Side-chain swaps in an antibody Fv against a LexA repressor domain

The target is a LexA repressor DNA-binding domain-containing protein from Domibacillus, possibly a single domain of it: MLKQLSARQQKMLLYINEFVRTKNYPPTIREIGEAVELKSASTVKGHLDRLKESGYVTWEDRKPRTLRVTEKFIL

The starting Fv is: VH: QVQLVQSGAEVKKPGESVKVSCKASGYTFTDYILHWVRQAPGQGLEWMGWIIPNRGTTQYNEKFKGRVTITADKSTSTAYMELSSLRSEDTAVYYCARYHIDDQYWGQGTTVTVSS VL: DIQMTQSPSSLSASVGDRVTITCKASQNILSLVAWYQQKPGKAPKLLISSGNTLQSGVPSRFSGSGSGTDFTLTISSLQPEDFATYFCQQLIRRTWTFGQGTKVEIK

Backbone model:
């Protein structure tokens, strides 16, 4: 079951999507945190985990810079 | 601080082309998408297209596809919008704007007047 | 494309009034709406960004609300400098679309 996204989570999706389109690689946890005004990496990771659980993002464990937005956000 | 400074006003005749420049400063030009938007007198805002300066990739509003070309010069941090085959209804203020999730920065606007 | 429909197209109000402007998206845009103020001869000024976030330097009498398809800009107590045209914009797609605008005039 998909969960309602918080305003900050929605901003994270928008930022990740735009970053990947412009850079052709995903942002780091630090870059995401700065963009949405979160200083704690663990807090950013917690939000990312919930976004992955909801199907909006995905990544490959233990592989750096594989974070990406899924087609669920686009539509 | 982010600034987008556009070229000066233009007066054109129907059938001519216009090229408006937008010089960016205060940020890394290649990191952000740049948009072009116009506003005819007394009308709302109309999106024309965007460019990814780092890659040169563009997308245009279908209304203008075929007449609009958006380019970027990374060495001068300057974007350009060229509109060809001008008509009187192309009379408008043309803006460049930089996207950001919490902010959008707008140029001051460039008035283009198309009259015979 | 995502259509943004504003209402009303214009309104008359007095200083001190509470003003409400609505914007409806043709499909779900989450909370990814922006609100702009524009005065004659000036570029649009961003008031509210995605997630109903008030921009720095914008008075707290401005607020945004809504999610999904229905969004509201509220001015809690209208001031003389607030007489302007207001636009909404969806932020979910890079193919930007704007509402038609709402002109707020002196009664």
């Amino acid at each position: 079951m998909l969960k309602q996204l918080s305003a900050r989570q929605q901003k994270m999706l928008l930022y990740i999507n735009e970053f990947v389109r412009t850079k052709n690689y995903p942002p780091t946890i630090r870059e995401i945190g700065e963009a949405v005004e979160l200083k704690s990496a663990s807090t950013v990771k917690g939000h990312l985990d919930r976004l992955k659980e909801s199907g909006y993002v995905t990544w490959e464990d233990r592989k750096p810079r594989t974070l990406r937005v899924t087609e669920k956000f686009i539509l | 601080q982010v600034q987008l400074v556009q070229s000066g006003a233009e007066v054109k005749k129907p059938g001519e082309s216009v090229k408006v420049s937008c010089k960016a400063s205060g940020y890394t030009f290649t990191d952000y998408i740049l948009h072009w938007v116009r506003q005819a007198p007394g009308q709302g805002l109309e999106w024309m297209g965007w460019i990814i300066p780092n890659r040169g990739t563009t997308q245009y509003n279908e209304k203008f596809k075929g007449r609009v070309t958006i380019t970027a010069d990374k060495s001068t941090s300057t974007a350009y919008m060229e509109l060809s085959s001008l008509r009187s209804e192309d009379t408008a203020v043309y803006y460049c704007a930089r996207y950001h999730i919490d902010d959008q920065y707008w140029g001051q606007g460039t008035t283009v007047t198309v009259s015979s | 494309d995502i259509q943004m429909t504003q209402s009303p197209s214009s309104l008359s109000a007095s200083v001190g009034d509470r003003v409400t402007i609505t914007c409806k998206a043709s499909q779900n845009i989450l909370s990814l709406v922006a609100w702009y103020q524009q005065k004659p001869g000036k570029a649009p000024k961003l008031l509210i960004s995605s997630g109903n976030t008030l921009q720095s330097g914008v008075p707290s009498r401005f607020s945004g609300s809504g999610s999904g398809t229905d969004f509201t800009l509220t001015i809690s107590s209208l001031q003389p400098e607030d007489f302007a045209t207001y636009f909404c914009q969806q932020l979910i797609r890079r193919t930007w679309t704007f509402g038609q605008g709402t002109k707020v005039e002196i009664k």

The site is mostly helical. It includes the target's hydrophobic Leu5, Leu14, Tyr56, Phe73 and Ile74, and its polar or charged Gln10, Lys11, Glu18, Arg21, Thr22 and Lys23. Every structure and binding outcome here is computed, not measured. Numbering is sequential along each chain; binder residues are marked VH or VL, and unmarked residues belong to the target. Each round is compared with the baseline, the best design so far. Initially this is the starting Fv, which cannot be placed reliably on the target.

Round 1. VH I33V/VL L32Y shortens a CDR-H1 side chain and puts an aromatic ring in CDR-L1. Neither original residue has a known partner. The variant should bind less tightly than the baseline. Its placement is also uncertain, so contacts offer no explanation.

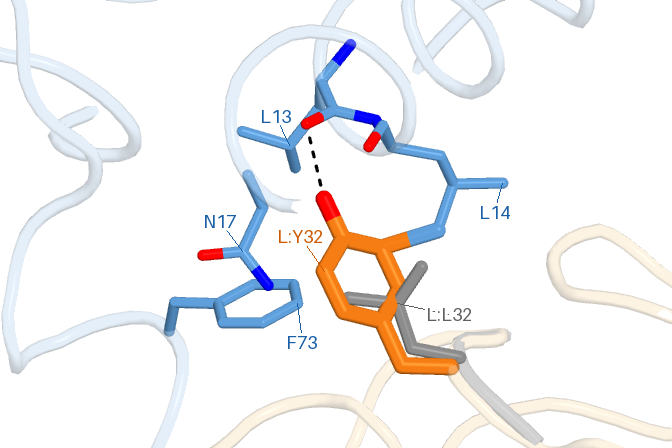
VL L32Y near Leu14, Asn17 and Phe73, with the old binder laid onto the new pose (old side chain gray, new orange, target blue). These views use one predicted model apiece and draw its polar contacts as dashes; the text counts only contacts that most of the models share.

Round 2. VH D31G/VH I33P/VL L30R/VL R93Y changes four residues without assigned contacts. The predicted result is a loss of binding. Glycine and proline alter backbone flexibility, but no dependable model shows whether that matters here.

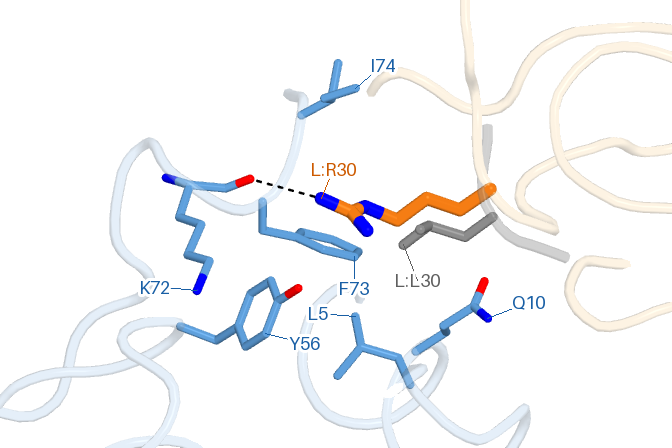
VL L30R with Leu5, Gln10, Tyr56 and Phe73.

Round 3. VH D31F/VH W50Y/VH R55T/VL R94N removes three charges and shrinks an aromatic side chain, all without established partners. One would expect weaker binding than the baseline's. The interface stays unresolved.

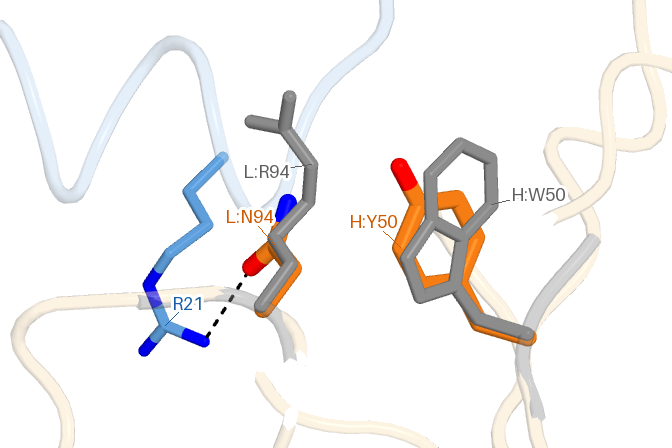
VL R94N and VH W50Y near Arg21, with the old binder laid onto the new pose.

Round 4. VH I52W/VH R55E/VL L91Q/VL R94N adds bulk and reverses a charge in CDR-H2, and puts two amides in CDR-L3. The old contacts are unknown. The computed verdict is detrimental, again without a trustworthy structure to say why.

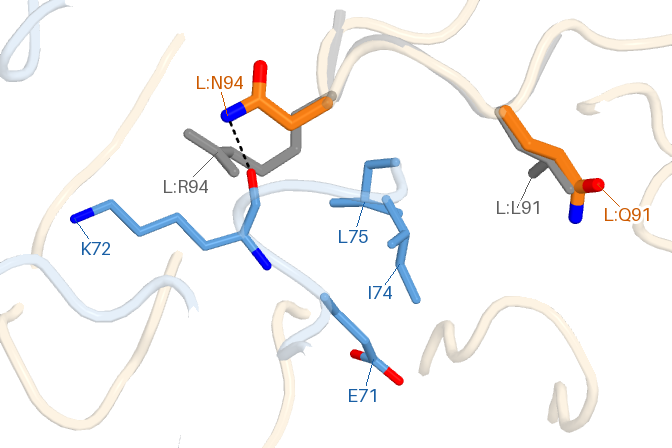
VL R94N and VL L91Q with Glu71, Lys72, Ile74 and Leu75, the old binder overlaid on the new pose.

Round 5. VH Q104E/VL G51A adds a negative charge to CDR-H3 and a methyl group to CDR-L2, at positions with no defined contacts. The variant should bind more weakly, and it finds no definite orientation.

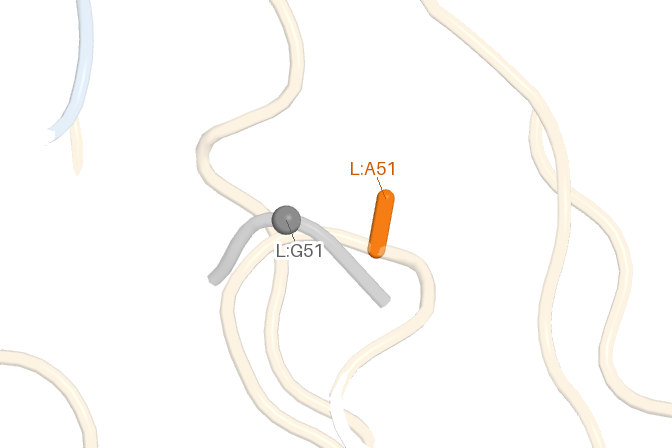
VL G51A, the old binder overlaid on the new pose, with no target residue close enough to draw.

Round 6. VH R55D/VL S31T/VL G51A/VL R94T replaces two arginines and slightly enlarges two small residues, none with a known partner. The prediction is a loss relative to the baseline. Three variants lacking both arginines have now fallen behind, but other swaps accompany each, and none docks convincingly.

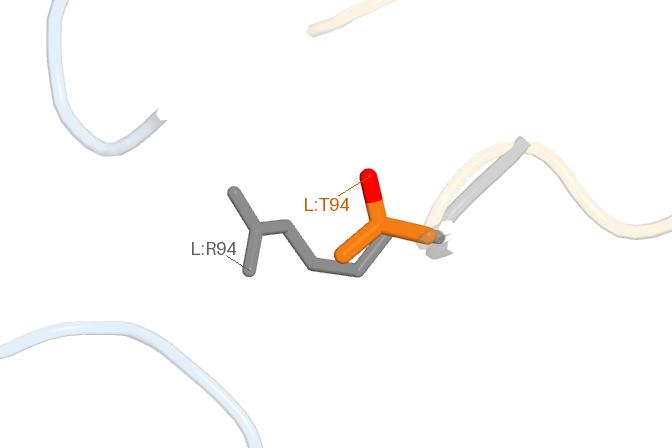
VL R94T, the old binder overlaid on the new pose, with no target residue within drawing range.

Round 7. VH I33K/VL G51T introduces a long cationic side chain and a branched polar one where contacts are undetermined. One would expect looser binding. The model is too uncertain to supply a cause.

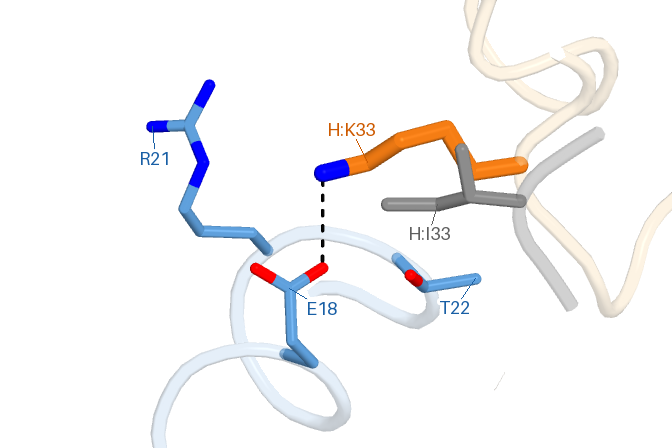
VH I33K with Glu18, Arg21 and Thr22.

Round 8. VH I52Y/VL R93W installs aromatics in CDR-H2 and CDR-L3, replacing residues with no assigned partners. The change is predicted to be detrimental. No reliable interface emerges, and the starting Fv remains the baseline.

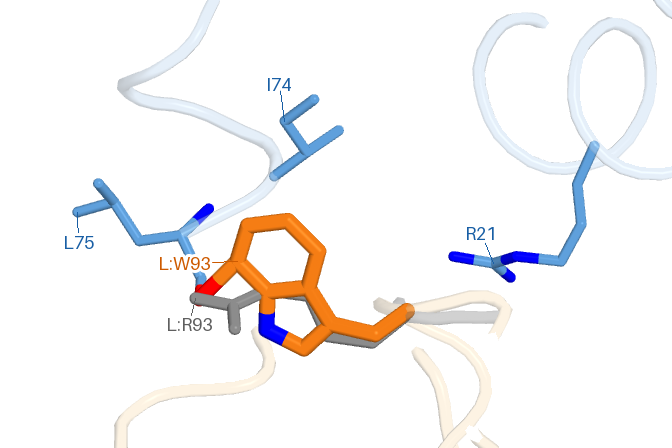
VL R93W with Arg21, Ile74 and Leu75, the old binder overlaid on the new pose.

Round 9. VH Y99I/VL L30W removes an aromatic from CDR-H3 and adds one to CDR-L1. Neither old residue has known contacts. The variant should bind far more tightly, and it becomes the baseline. A defined interface appears: VL Trp30 rests against Leu5, Gln10, Tyr56 and Phe73, while VH Ile99 only grazes Glu18. The broad indole plausibly anchors the Fv on this largely hydrophobic patch, although the two swaps are not separated.

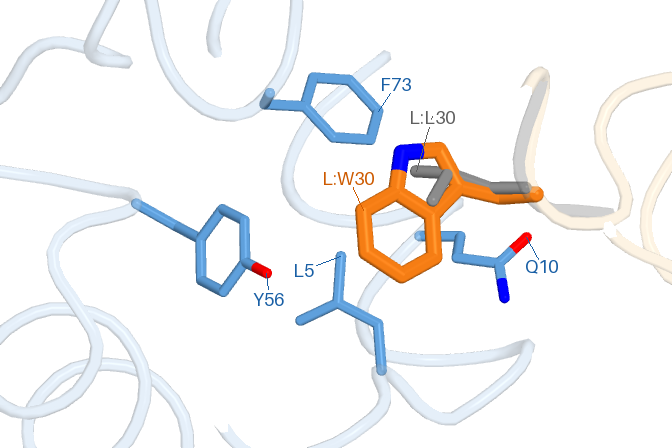
VL L30W with Leu5, Gln10, Tyr56 and Phe73.

Round 10. In VL S50I/VL I92L, the outgoing serine brushes Lys11 and the outgoing isoleucine lies against Phe73. The predicted result is a gain, and both swaps are carried forward. VL Ile50 packs against Lys11, probably using the lysine's hydrocarbon stem. VL Leu92 reaches both Phe73 and Ile74, and VL Trp30 gains a hydrogen bond to the Phe73 backbone. Either swap may contribute to the closer fit.

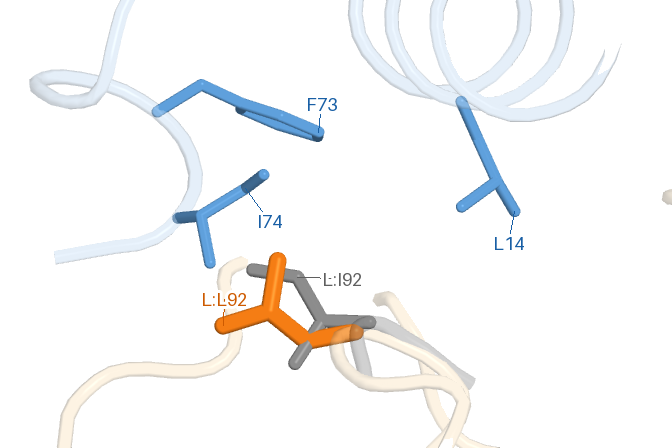
VL I92L with Leu14, Phe73 and Ile74.

Round 11. VL W30F/VL L32I/VL L91M/VL R93I changes the tryptophan on the hydrophobic patch, along with residues that contact Phe73, skim Leu14 and contact Ile74, respectively. One would expect much weaker binding. VL Phe30 keeps the same four neighbors but has no ring NH, and the backbone hydrogen bond disappears. VL Ile32 adds Gln10 and Leu14, VL Met91 still skims Leu14, and VL Ile93 shifts to Leu75. Meanwhile VL Ile50 loses Lys11 and VL Leu92 loses Ile74. These losses probably outweigh the added packing.

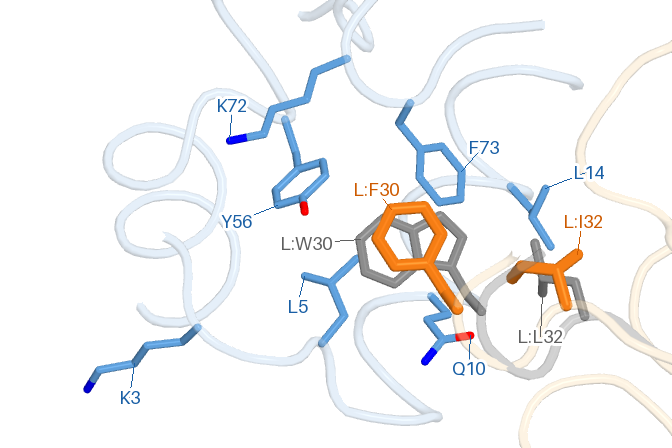
VL W30F and VL L32I with Leu5, Gln10, Leu14, Tyr56 and Phe73.

Round 12. VH I33V/VH I101V/VL L92I/VL R93I alters four packing residues. VH Ile33 meets Glu18 and Thr22, VH Ile101 meets Lys11, Leu14 and Tyr15, VL Leu92 meets Phe73 and Ile74, and VL Arg93 meets Ile74. The computed effect is negligible, so the baseline stands. VH Val101 keeps its partners, but VH Val33 touches only lightly, VL Ile92 retains just Ile74, and VL Ile93 has no stable contact. VH Ile52 also loses Arg21. VL Arg94 gains a salt bridge to Glu18 and a hydrogen bond to Thr22, which may compensate.

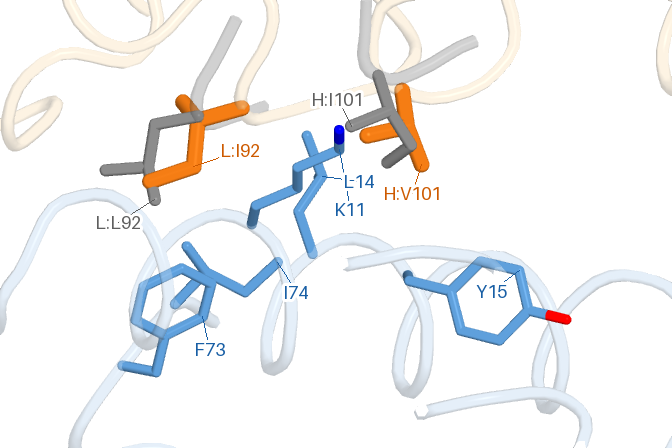
VH I101V and VL L92I with Lys11, Leu14, Tyr15, Phe73 and Ile74.

Round 13. VL W30L/VL I50S restores two starting residues, replacing the tryptophan bonded to Phe73 and the isoleucine against Lys11. The variant should bind far less tightly, and it no longer docks reliably. It still carries VH Ile99 and VL Leu92, so those two alone appear unable to hold the interface.

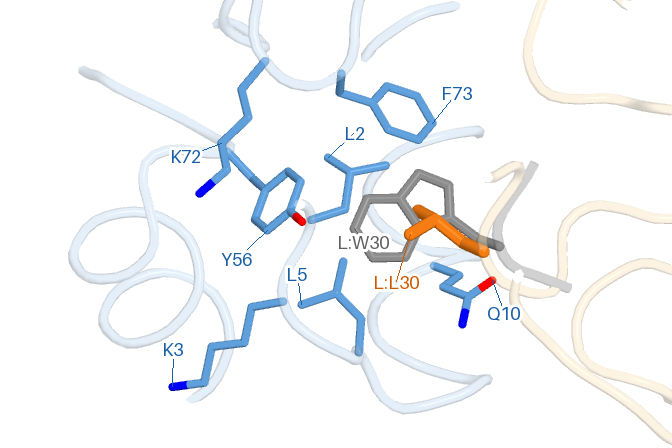
VL W30L with Leu5, Gln10, Tyr56 and Phe73.

Round 14. VH D31S/VH D102V/VL G51L/VL R93A replaces aspartates salt-bridged to Lys23 and Lys11, a glycine just reaching Ala7, and the arginine against Ile74. The prediction is a large loss. VH Ser31 makes a backbone hydrogen bond to Thr22 and VH Val102 meets Ala35, but both salt bridges are gone. VL Leu51 finds no lasting partner, and VL Ala93 grazes Leu75. VL Leu92 slips from Ile74 to Leu75, and VL Trp30 loses its hydrogen bond. Removing the acids from two target lysines is a likely cost, though not an isolated one.

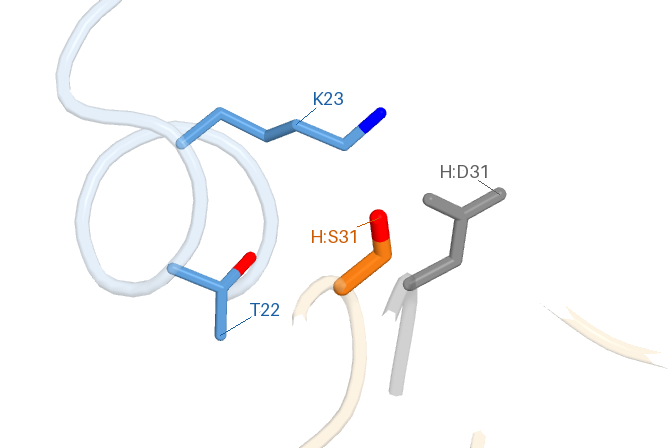
VH D31S with Thr22 and Lys23.

Round 15. VL W30L/VL R93K replaces the tryptophan on the hydrophobic patch and the arginine against Ile74, preserving the positive charge. One would expect far weaker binding. VL Leu30 reaches only Gln10 and Phe73 and makes no hydrogen bond. VL Lys93 lightly touches Ile74 and Leu75, and VL Leu92 loses Ile74, although VH Asn54 gains a hydrogen bond to the Thr22 backbone. Leucine is probably too small for the patch, and every variant that gives up VL Trp30 falls sharply.

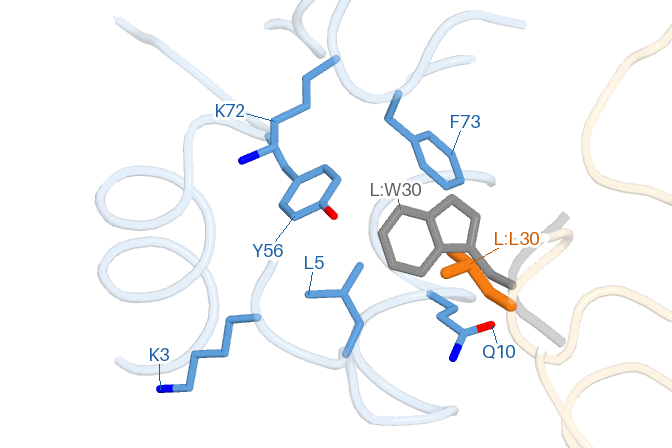
VL W30L with Leu5, Gln10, Tyr56 and Phe73.

Round 16. VH I33T/VH I99Y/VL R93K/VL R94Y changes residues that respectively lie against Glu18 and Thr22, graze Glu18, contact Ile74, and sit against the like-charged Arg21. The computed verdict is beneficial, and all four swaps are kept. VH Thr33 hydrogen-bonds to Glu18 and Arg21, the restored VH Tyr99 packs against Glu18, and VL Lys93 holds Ile74. VL Tyr94 lies against Glu18 and Arg21 and hydrogen-bonds to the glutamate. VH Asp31 and VH Asn54 each gain a hydrogen bond to Thr22. Neutral hydroxyl groups likely suit this mixed-charge surface, and relief of the arginine repulsion may help. The presence of VH Tyr99 and VL Lys93 here also points to VL position 30 as the main factor in rounds 9 and 15.

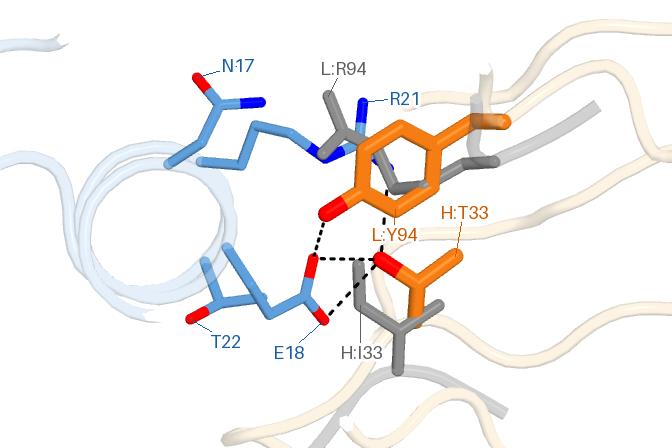
VL R94Y and VH I33T with Asn17, Glu18, Arg21 and Thr22.

The best design overall is that of round 16, with a confidently modelled interface and far tighter predicted binding than the start. It carries VH I33T and VL L30W/S50I/I92L/R93K/R94Y: VH: QVQLVQSGAEVKKPGESVKVSCKASGYTFTDYTLHWVRQAPGQGLEWMGWIIPNRGTTQYNEKFKGRVTITADKSTSTAYMELSSLRSEDTAVYYCARYHIDDQYWGQGTTVTVSS VL: DIQMTQSPSSLSASVGDRVTITCKASQNIWSLVAWYQQKPGKAPKLLISIGNTLQSGVPSRFSGSGSGTDFTLTISSLQPEDFATYFCQQLLKYTWTFGQGTKVEIK

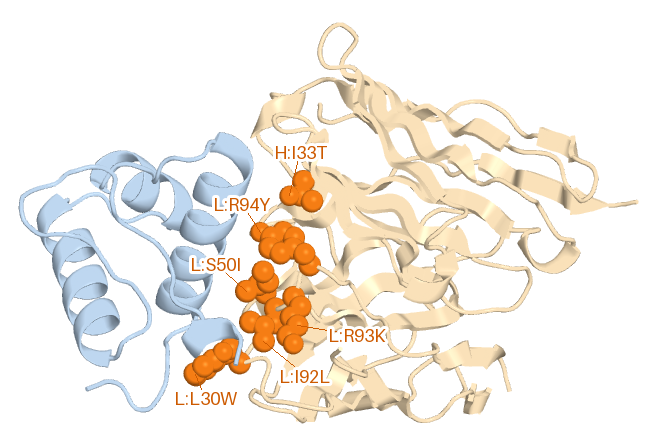
The final complex, target pale blue and binder pale orange, with side chains that differ from the start as orange spheres.

Against this target, the predictions most clearly favor tryptophan at VL 30, covering Leu5, Gln10, Tyr56 and Phe73 and hydrogen-bonding to the Phe73 backbone. They favor aliphatic support around it: VL Leu32 and VL Leu92 on the surface formed by Leu14, Phe73 and Ile74, VL Ile50 on Lys11, and isoleucine or valine at VH 101 on Leu14 and Tyr15.

On the polar side, they favor aspartates at VH 31 and VH 102 opposite Lys23 and Lys11, and hydroxyl-bearing residues at VH 33 and VL 94 beside Glu18 and Arg21. In the final model, VH Trp50 and VH Ile52 also cover Arg21, while VH Asn54 and VH Arg55 hydrogen-bond along Arg21, Thr22 and Asn24. The predictions argue against smaller side chains at VL 30, against removing both aspartates and, more tentatively, against a positive charge beside Arg21. Because swaps always come in groups, each single-position preference remains an inference.